Client: My target is a bacterial HTH arsR-type domain-containing protein: MFSVILIAINITRTSDCCSPVTEASLSTRDADNLSHGFAALADPVRLKLFSLIAASVDAETCACSLVKPTGRSQPTVSHHLKVLREAGLITGTKRGTWIWYRVNRDRLRVLQDVLG

My starting minibinder is: NKKKKKKKRKKKMKKILFKKLSNILKRLKEGGKPASPSAAKEVLKLFEEVEVDDEEMMEIFYDLNEIKDYLQDDDGDFDEAKYQLQELIKKLA

Predicted complex (target, then binder):
């Protein structure tokens, strides 16, 4: 389960993080950044939304299709999507009258790797 | 010059949004929650008209979408919708 340590000249990017915590302690800055990512996923509705977006056939999901599977109101879903987006876990694009969401795979990989 | 045309179009769009959203906020303050359905329709129309060509405009688009959701839904928080609308108007000033 261990990932190769990041090899990068400019490692200040959010996708260029951290040895697994089993190999080295985190800096205060890295712990702050990573905790926002984990905190965003630490909610049943947000984790469900994230999984729905991640599992979509084309790796993109229309905001219109996310309300029904969660059984929550549109404003509630929109709030949760905002939390995921602000944590860098998803990005959106406008397509006509809708926002289409995609998982930020680089951010996800950083969170996966730090846990070893 | 493409960059100057893009900047001019963005400035024009922000002025249109500022004026229209300010009018919507005024009507919400005067009409209360009963004004929410018509306000939501107006915000949705703006949502359709916004051109997203950079990160700033995409953030404005996210804000519009959230405001629309609060106004459109019977369970939506009316006071939160007004607050978010007021904050968006400040960004556009």
């Amino acid at each position: 389960m261990f990932s190769v340590i990041l090899i990068a000249i400019n490692i200040t990017r959010t996708s260029d993080c951290c040895s697994p915590v089993t190999e080295a302690s985190l800096s205060t800055r890295d712990a702050d950044n990573l905790s926002h990512g984990f905190a965003a996923l630490a909610d049943p509705v947000r984790l469900k939304l994230f999984s729905l977006i991640a599992a979509s056939v084309d790796a993109e999901t229309c905001a219109c299709s996310l309300v029904k599977p969660t059984g929550r109101s549109q404003p509630t879903v929109s709030h949760h999507l905002k939390v995921l987006r602000e944590a860098g876990l998803i990005t959106g694009t406008k397509r006509g009258t809708w926002i289409w969401y995609r998982v930020n795979r680089d951010r996800l990989r950083v969170l996966q790797d730090v846990l070893g | 010059n493409k960059k100057k045309k893009k900047k001019k179009r963005k400035k024009k769009m922000k002025k249109i949004l500022f004026k229209k959203l300010s009018n919507i906020l005024k009507r919400l303050k005067e009409g209360g929650k009963p004004a929410s359905p018509s306000a939501a329709k107006e915000v949705l129309k703006l949502f359709e008209e916004v051109e997203v060509d950079d990160e700033e405009m995409m953030e404005i688009f996210y804000d519009l979408n959230e405001i629309k959701d609060y106004l459109q839904d019977d369970d939506g928080d009316f006071d939160e919708a007004k607050y978010q609308l007021q904050e968006l108007i400040k960004k556009l000033a």

Where do they meet?

Consultant: The binder's third helix lies across a helical stretch of the target, Gln74 to Arg85, and the strands and loop from Thr91 to Tyr101. Its second helix meets that loop at target Thr97. All structures and outcomes here are computed, not measured.

Client: Is binding impaired by changing binder Ile16 to Tyr?

Consultant: No, it's predicted to be preserved. Neither side chain at this first-helix position keeps contact with the target. The starting design remains the parent, meaning the best so far, on which the next candidate is built.

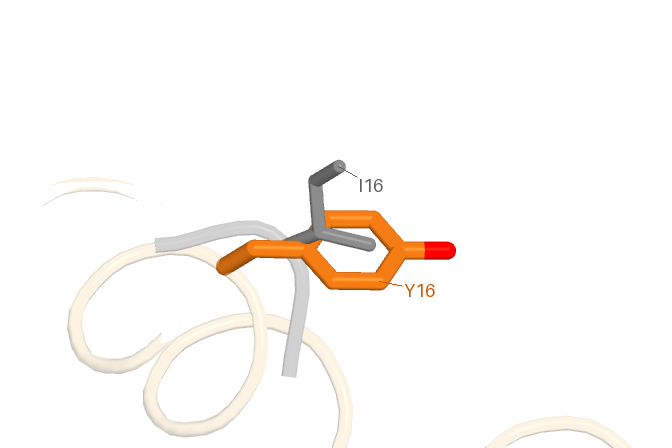
Binder Ile16 to Tyr, old side chain gray and new orange, with no target residue (blue in other close-ups) near enough to draw. Here and below, any dashes link polar atoms that lie close in one sampled model; the discussion ignores those that don't recur across predictions.

Client: Does the Asn65 to Leu candidate represent an improvement?

Consultant: No, a predicted regression. Asn65, in the binder's third helix, rests against target Ile99. The leucine candidate can't be placed reliably, so its contacts offer no explanation.

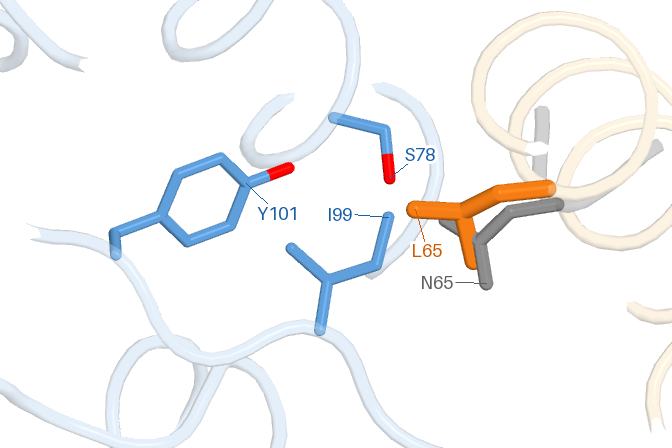
Binder Asn65 to Leu, with target Ser78, Ile99 and Tyr101.

Client: Would ordering Asn65 to Ser give me a better binder?

Consultant: Yes, a better one is expected, and it becomes the parent. Serine keeps the contact with target Ile99. Given the leucine result, I infer that a small polar side chain fits here more comfortably.

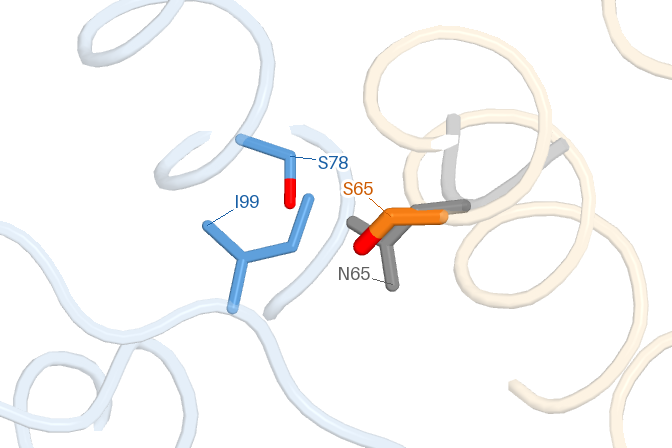
Binder Asn65 to Ser, with target Ser78 and Ile99.

Client: Is binding impaired by Tyr62 to Gln?

Consultant: No, modelled binding holds, and the parent stays. The tyrosine lies against target Arg85, Gly92, Ile99 and Tyr101, hydrogen-bonding to the Gly92 backbone. Glutamine instead bonds to target Arg85 and Tyr101. Binder Glu55 takes over from Glu59 in a salt bridge to target Arg85, and binder Asp63 pairs with target Lys82. These polar contacts may offset losing the ring.

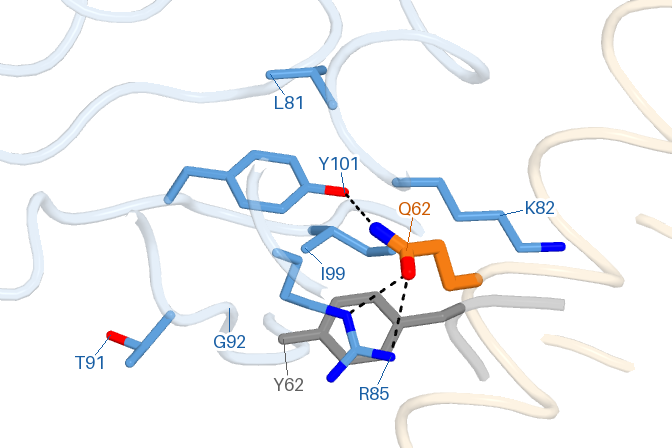
Binder Tyr62 to Gln, with target residues including Lys82, Arg85, Gly92, Ile99 and Tyr101.

Client: Is Met58 to Val an improvement?

Consultant: No, it's computed to be a step back. Methionine reaches from the third helix to target Thr93 and Ile99, while valine, probably too short, makes no lasting contact. Binder Glu59 also ends up near target Glu86, a possible repulsion, and contacts around target Lys94 rearrange.

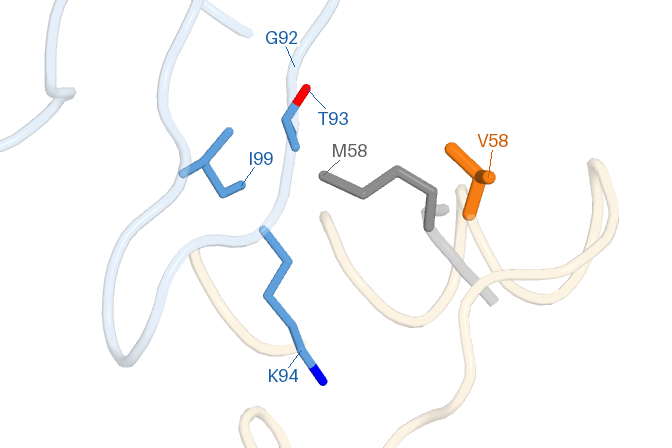
Binder Met58 to Val, with target Gly92, Thr93, Lys94 and Ile99.

Client: Would Leu44 to Phe give me a better binder?

Consultant: No, a worse one, by prediction. Both side chains touch target Thr97 from the second helix, so the contacts don't explain the drop. The ring may simply be harder to accommodate.

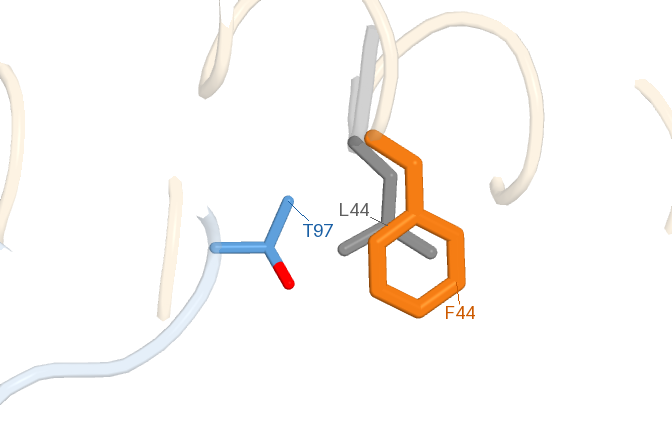
Binder Leu44 to Phe, with target Thr97.

Client: Is binding impaired by combining Lys68 to Arg with Asp73 to Tyr?

Consultant: Not at all; predicted binding is enhanced, and both replacements enter the parent. At binder position 68, lysine grazes target Thr97 and Trp98, and arginine grazes only Trp98. In the following binder loop, Asp73 touches target Pro75, whereas the broader tyrosine covers Gln74 too. Binder Asp75 gains a hydrogen bond to target Ser73, while binder Asp69 leaves target Pro75. Since the replacements come together, neither can take the credit alone.

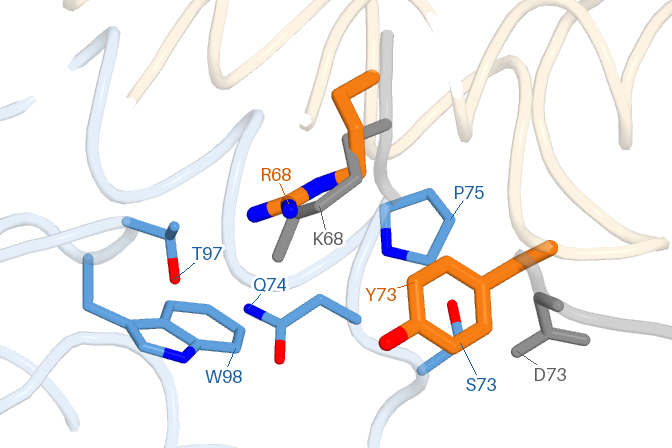
Binder Lys68 to Arg and Asp73 to Tyr, with target Ser73, Gln74, Pro75, Thr97 and Trp98.

Client: Does Phe47 to Leu improve binding?

Consultant: Yes, it's a predicted improvement and the new parent. Leucine still meets target Thr97 from the second helix, though a backbone hydrogen bond to target Lys94 goes. Binder Phe61 gains contact with target Trp98, binder Ser65 with target Ile99, and binder Arg68 bonds to the target's Thr97 backbone. A less bulky nonpolar side chain may sit more easily beside this loop.

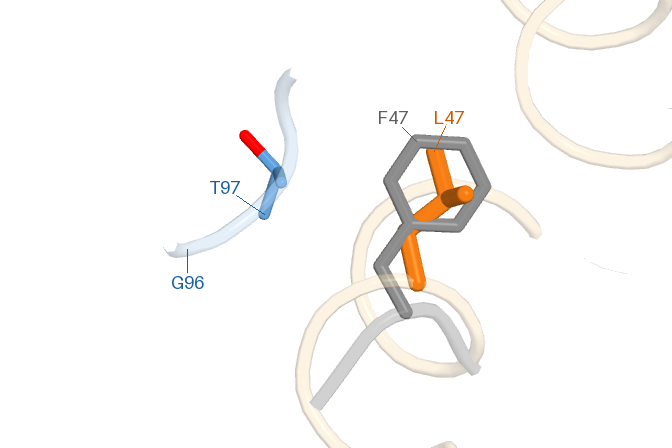
Binder Phe47 to Leu, with target Gly96 and Thr97.

Client: Would ordering Pro34 to Ala get me something better?

Consultant: No, expect an equivalent binder. Neither residue has a stable target contact from this part of the second helix, and proline stays.

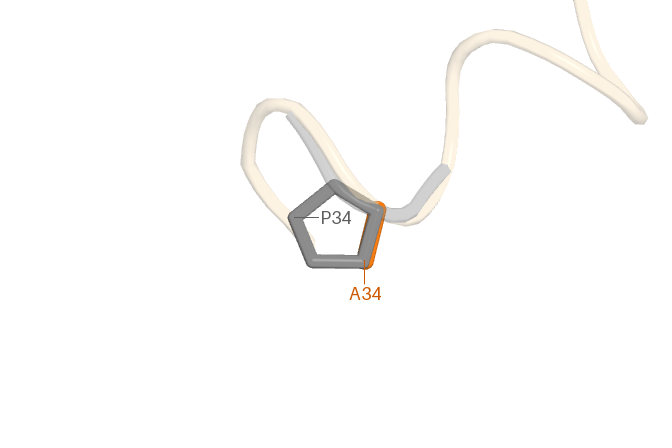
Binder Pro34 to Ala, with no target residue near enough to draw.

Client: Does Leu47 to Arg impair binding?

Consultant: Yes, severely, in the prediction. Arginine hydrogen-bonds to the backbone of target Thr97, but binder Leu44 and Phe61 lose their packing there, and Phe61 also loses target Trp98. A long, charged side chain probably disrupts this nonpolar cluster, at a cost one hydrogen bond can't repay.

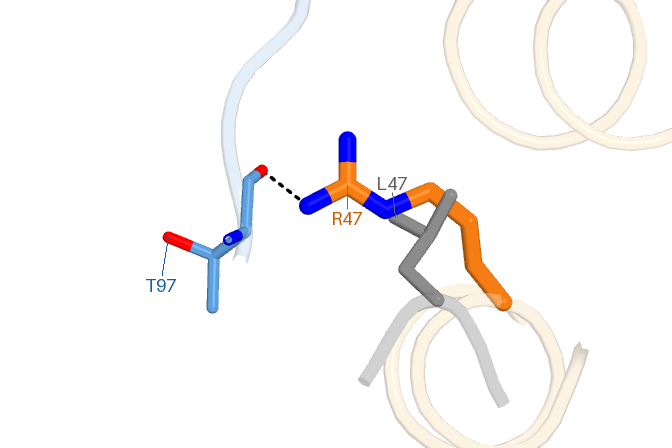
Binder Leu47 to Arg, with target Thr97.

Client: Does the Phe61 to Ile candidate represent an improvement?

Consultant: No; computed binding is neither better nor worse, so phenylalanine stays. Its ring spans target Lys94, Thr97, Trp98 and Ile99 from the third helix. Isoleucine keeps only Lys94 and Ile99, but new backbone hydrogen bonds from binder Leu47 and Val50 to target Lys94 may compensate.

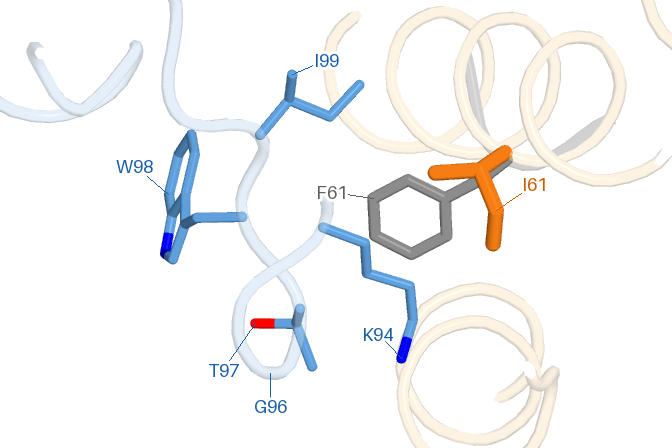
Binder Phe61 to Ile, with target Lys94, Gly96, Thr97, Trp98 and Ile99.

Client: Would Phe61 to Trp give me a better binder than I have now?

Consultant: No, a far worse one is predicted. Tryptophan touches the same four target residues, but binder Met58 loses target Gly92 and Ile99, and binder Tyr62 loses its packing against Gly92. The larger ring plausibly pushes its neighbours off the strands.

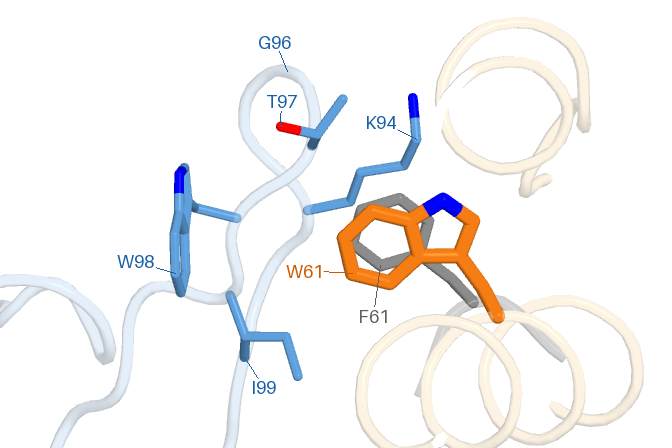
Binder Phe61 to Trp, with target Lys94, Gly96, Thr97, Trp98 and Ile99.

Client: Is binding impaired by Gln84 to Asp?

Consultant: No, it's modelled as preserved, and the parent is unchanged. Either residue only brushes target Lys82 from the fourth helix, so the added negative charge yields no salt bridge.

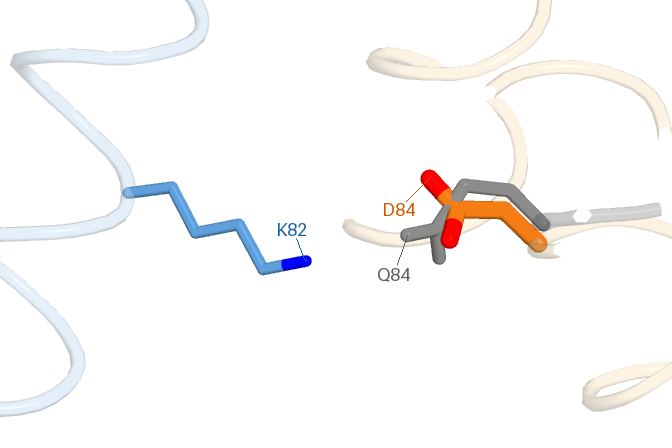
Binder Gln84 to Asp, with target Lys82.

Client: Is Leu47 to Met an improvement?

Consultant: No, predicted binding is about level, so leucine stays. Methionine keeps target Thr97 and restores the backbone bond to target Lys94, while the contacts that binder Phe61, Ser65 and Arg68 gain with leucine disappear. Those contacts therefore seem dispensable; a nonpolar side chain without a ring may matter more.

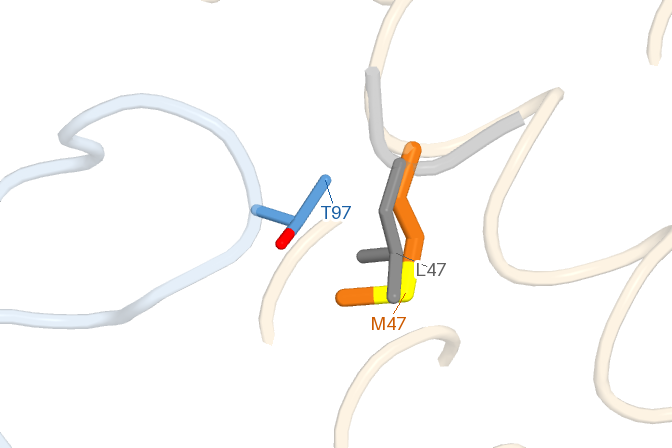
Binder Leu47 to Met, with target Thr97.

Client: Would ordering Glu66 to Tyr give me a better binder?

Consultant: Yes, according to the prediction, and it becomes the parent. The third-helix glutamate forms a salt bridge with target Lys82. Tyrosine gives that up but lies against both Lys82 and Ser78 of the target. Lysine has a long hydrocarbon stem, and covering it may be worth more than a charge pair competing with water.

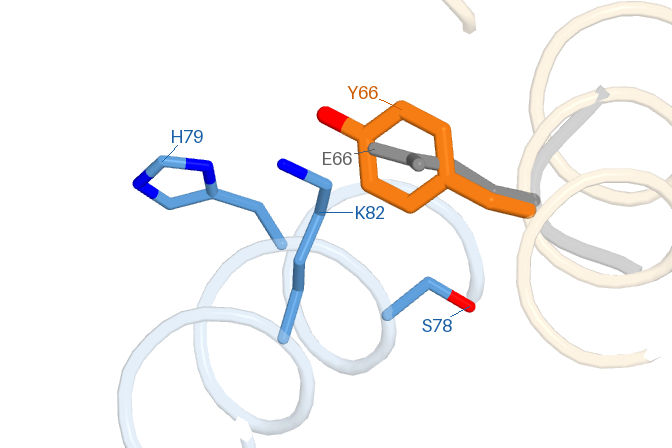
Binder Glu66 to Tyr, with target Ser78, His79 and Lys82.

Client: Does Asp75 to Asn impair binding?

Consultant: No, it's expected to hold steady. Aspartate in this binder loop hydrogen-bonds to target Ser73, while asparagine only skims target Ser73 and Pro75. That bond apparently adds little, and the parent stays.

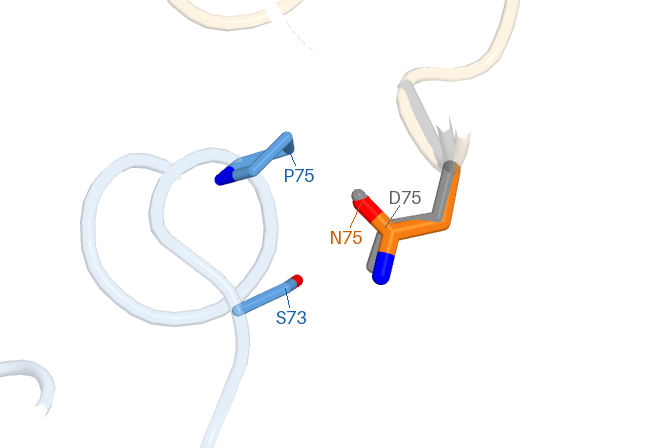
Binder Asp75 to Asn, with target Ser73 and Pro75.

Client: Does Tyr70 to Ile represent an improvement?

Consultant: No, modelled binding is much the same, so tyrosine remains. It rests on target Pro75 and bonds to its backbone, whereas isoleucine hardly reaches it. Binder Met58 and Arg68 also lose some packing, but a new hydrogen bond from binder Tyr66 to target His79 may balance the losses.

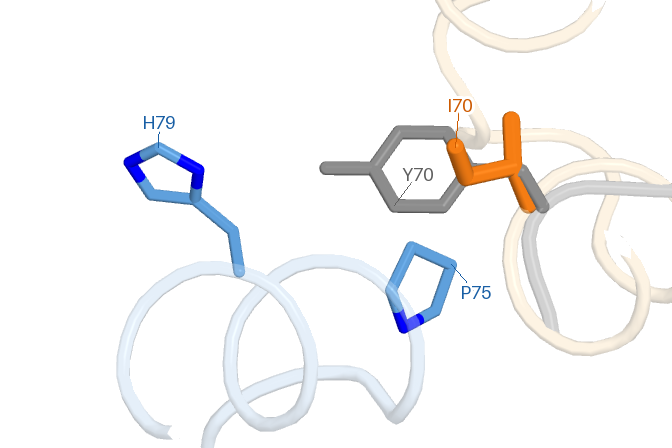
Binder Tyr70 to Ile, with target Pro75 and His79.

Client: Would Glu48 to Asp give me a better binder?

Consultant: No, an equivalent one is predicted. Both acidic side chains meet target Thr97 from the second helix, so the difference in length seems unimportant. Glutamate stays.

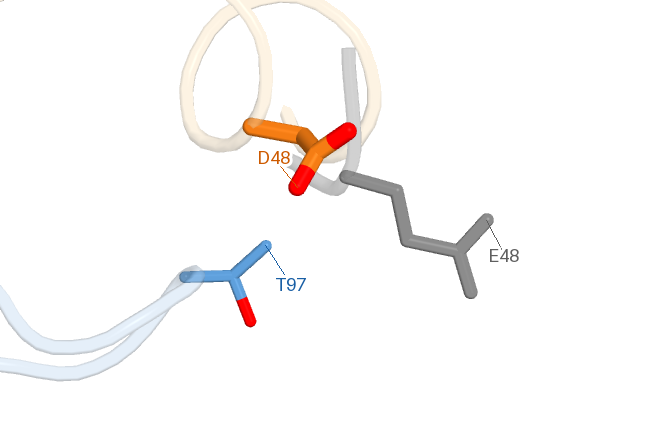
Binder Glu48 to Asp, with target Thr97.

Client: Which design comes out best overall?

Consultant: The one carrying Phe47 to Leu, Asn65 to Ser, Glu66 to Tyr, Lys68 to Arg and Asp73 to Tyr. It is predicted to be far better than the start, with a confidently modelled interface.

Its sequence is: NKKKKKKKRKKKMKKILFKKLSNILKRLKEGGKPASPSAAKEVLKLLEEVEVDDEEMMEIFYDLSYIRDYLQYDDGDFDEAKYQLQELIKKLA

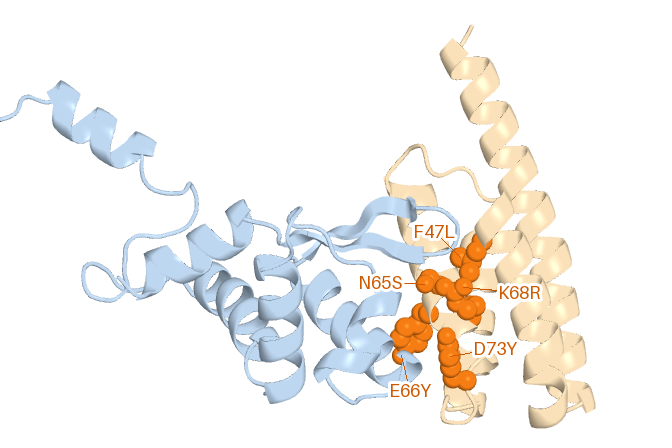
The whole final complex, target pale blue and binder pale orange, with side chains that differ from the start as orange spheres.

Client: What does this target want from a binder?

Consultant: The predictions favor an interface carried by the binder's third helix. Facing the target's strands, they favor methionine's reach at binder position 58, phenylalanine or isoleucine at 61, a hydrogen-bonding tyrosine or glutamine at 62, and a small serine at 65. Beside target Thr97, they favor leucine at binder position 44 and leucine or methionine at 47.

Along the target's helix, they prefer tyrosine to glutamate at binder position 66, and support binder Tyr73 together with Arg68, which reaches the target's Thr97 and Trp98. Binder Glu59 and Asp69 supply polar contacts to target Arg85 and Ser78, though their value is untested.

In the binder, the predictions argue against extra bulk as Phe44, Trp61 or Leu65, against shortening to Val58, and against the charge of Arg47. Trp61 and Arg47 carry the largest predicted penalties, and both cost their neighbours packing against the target.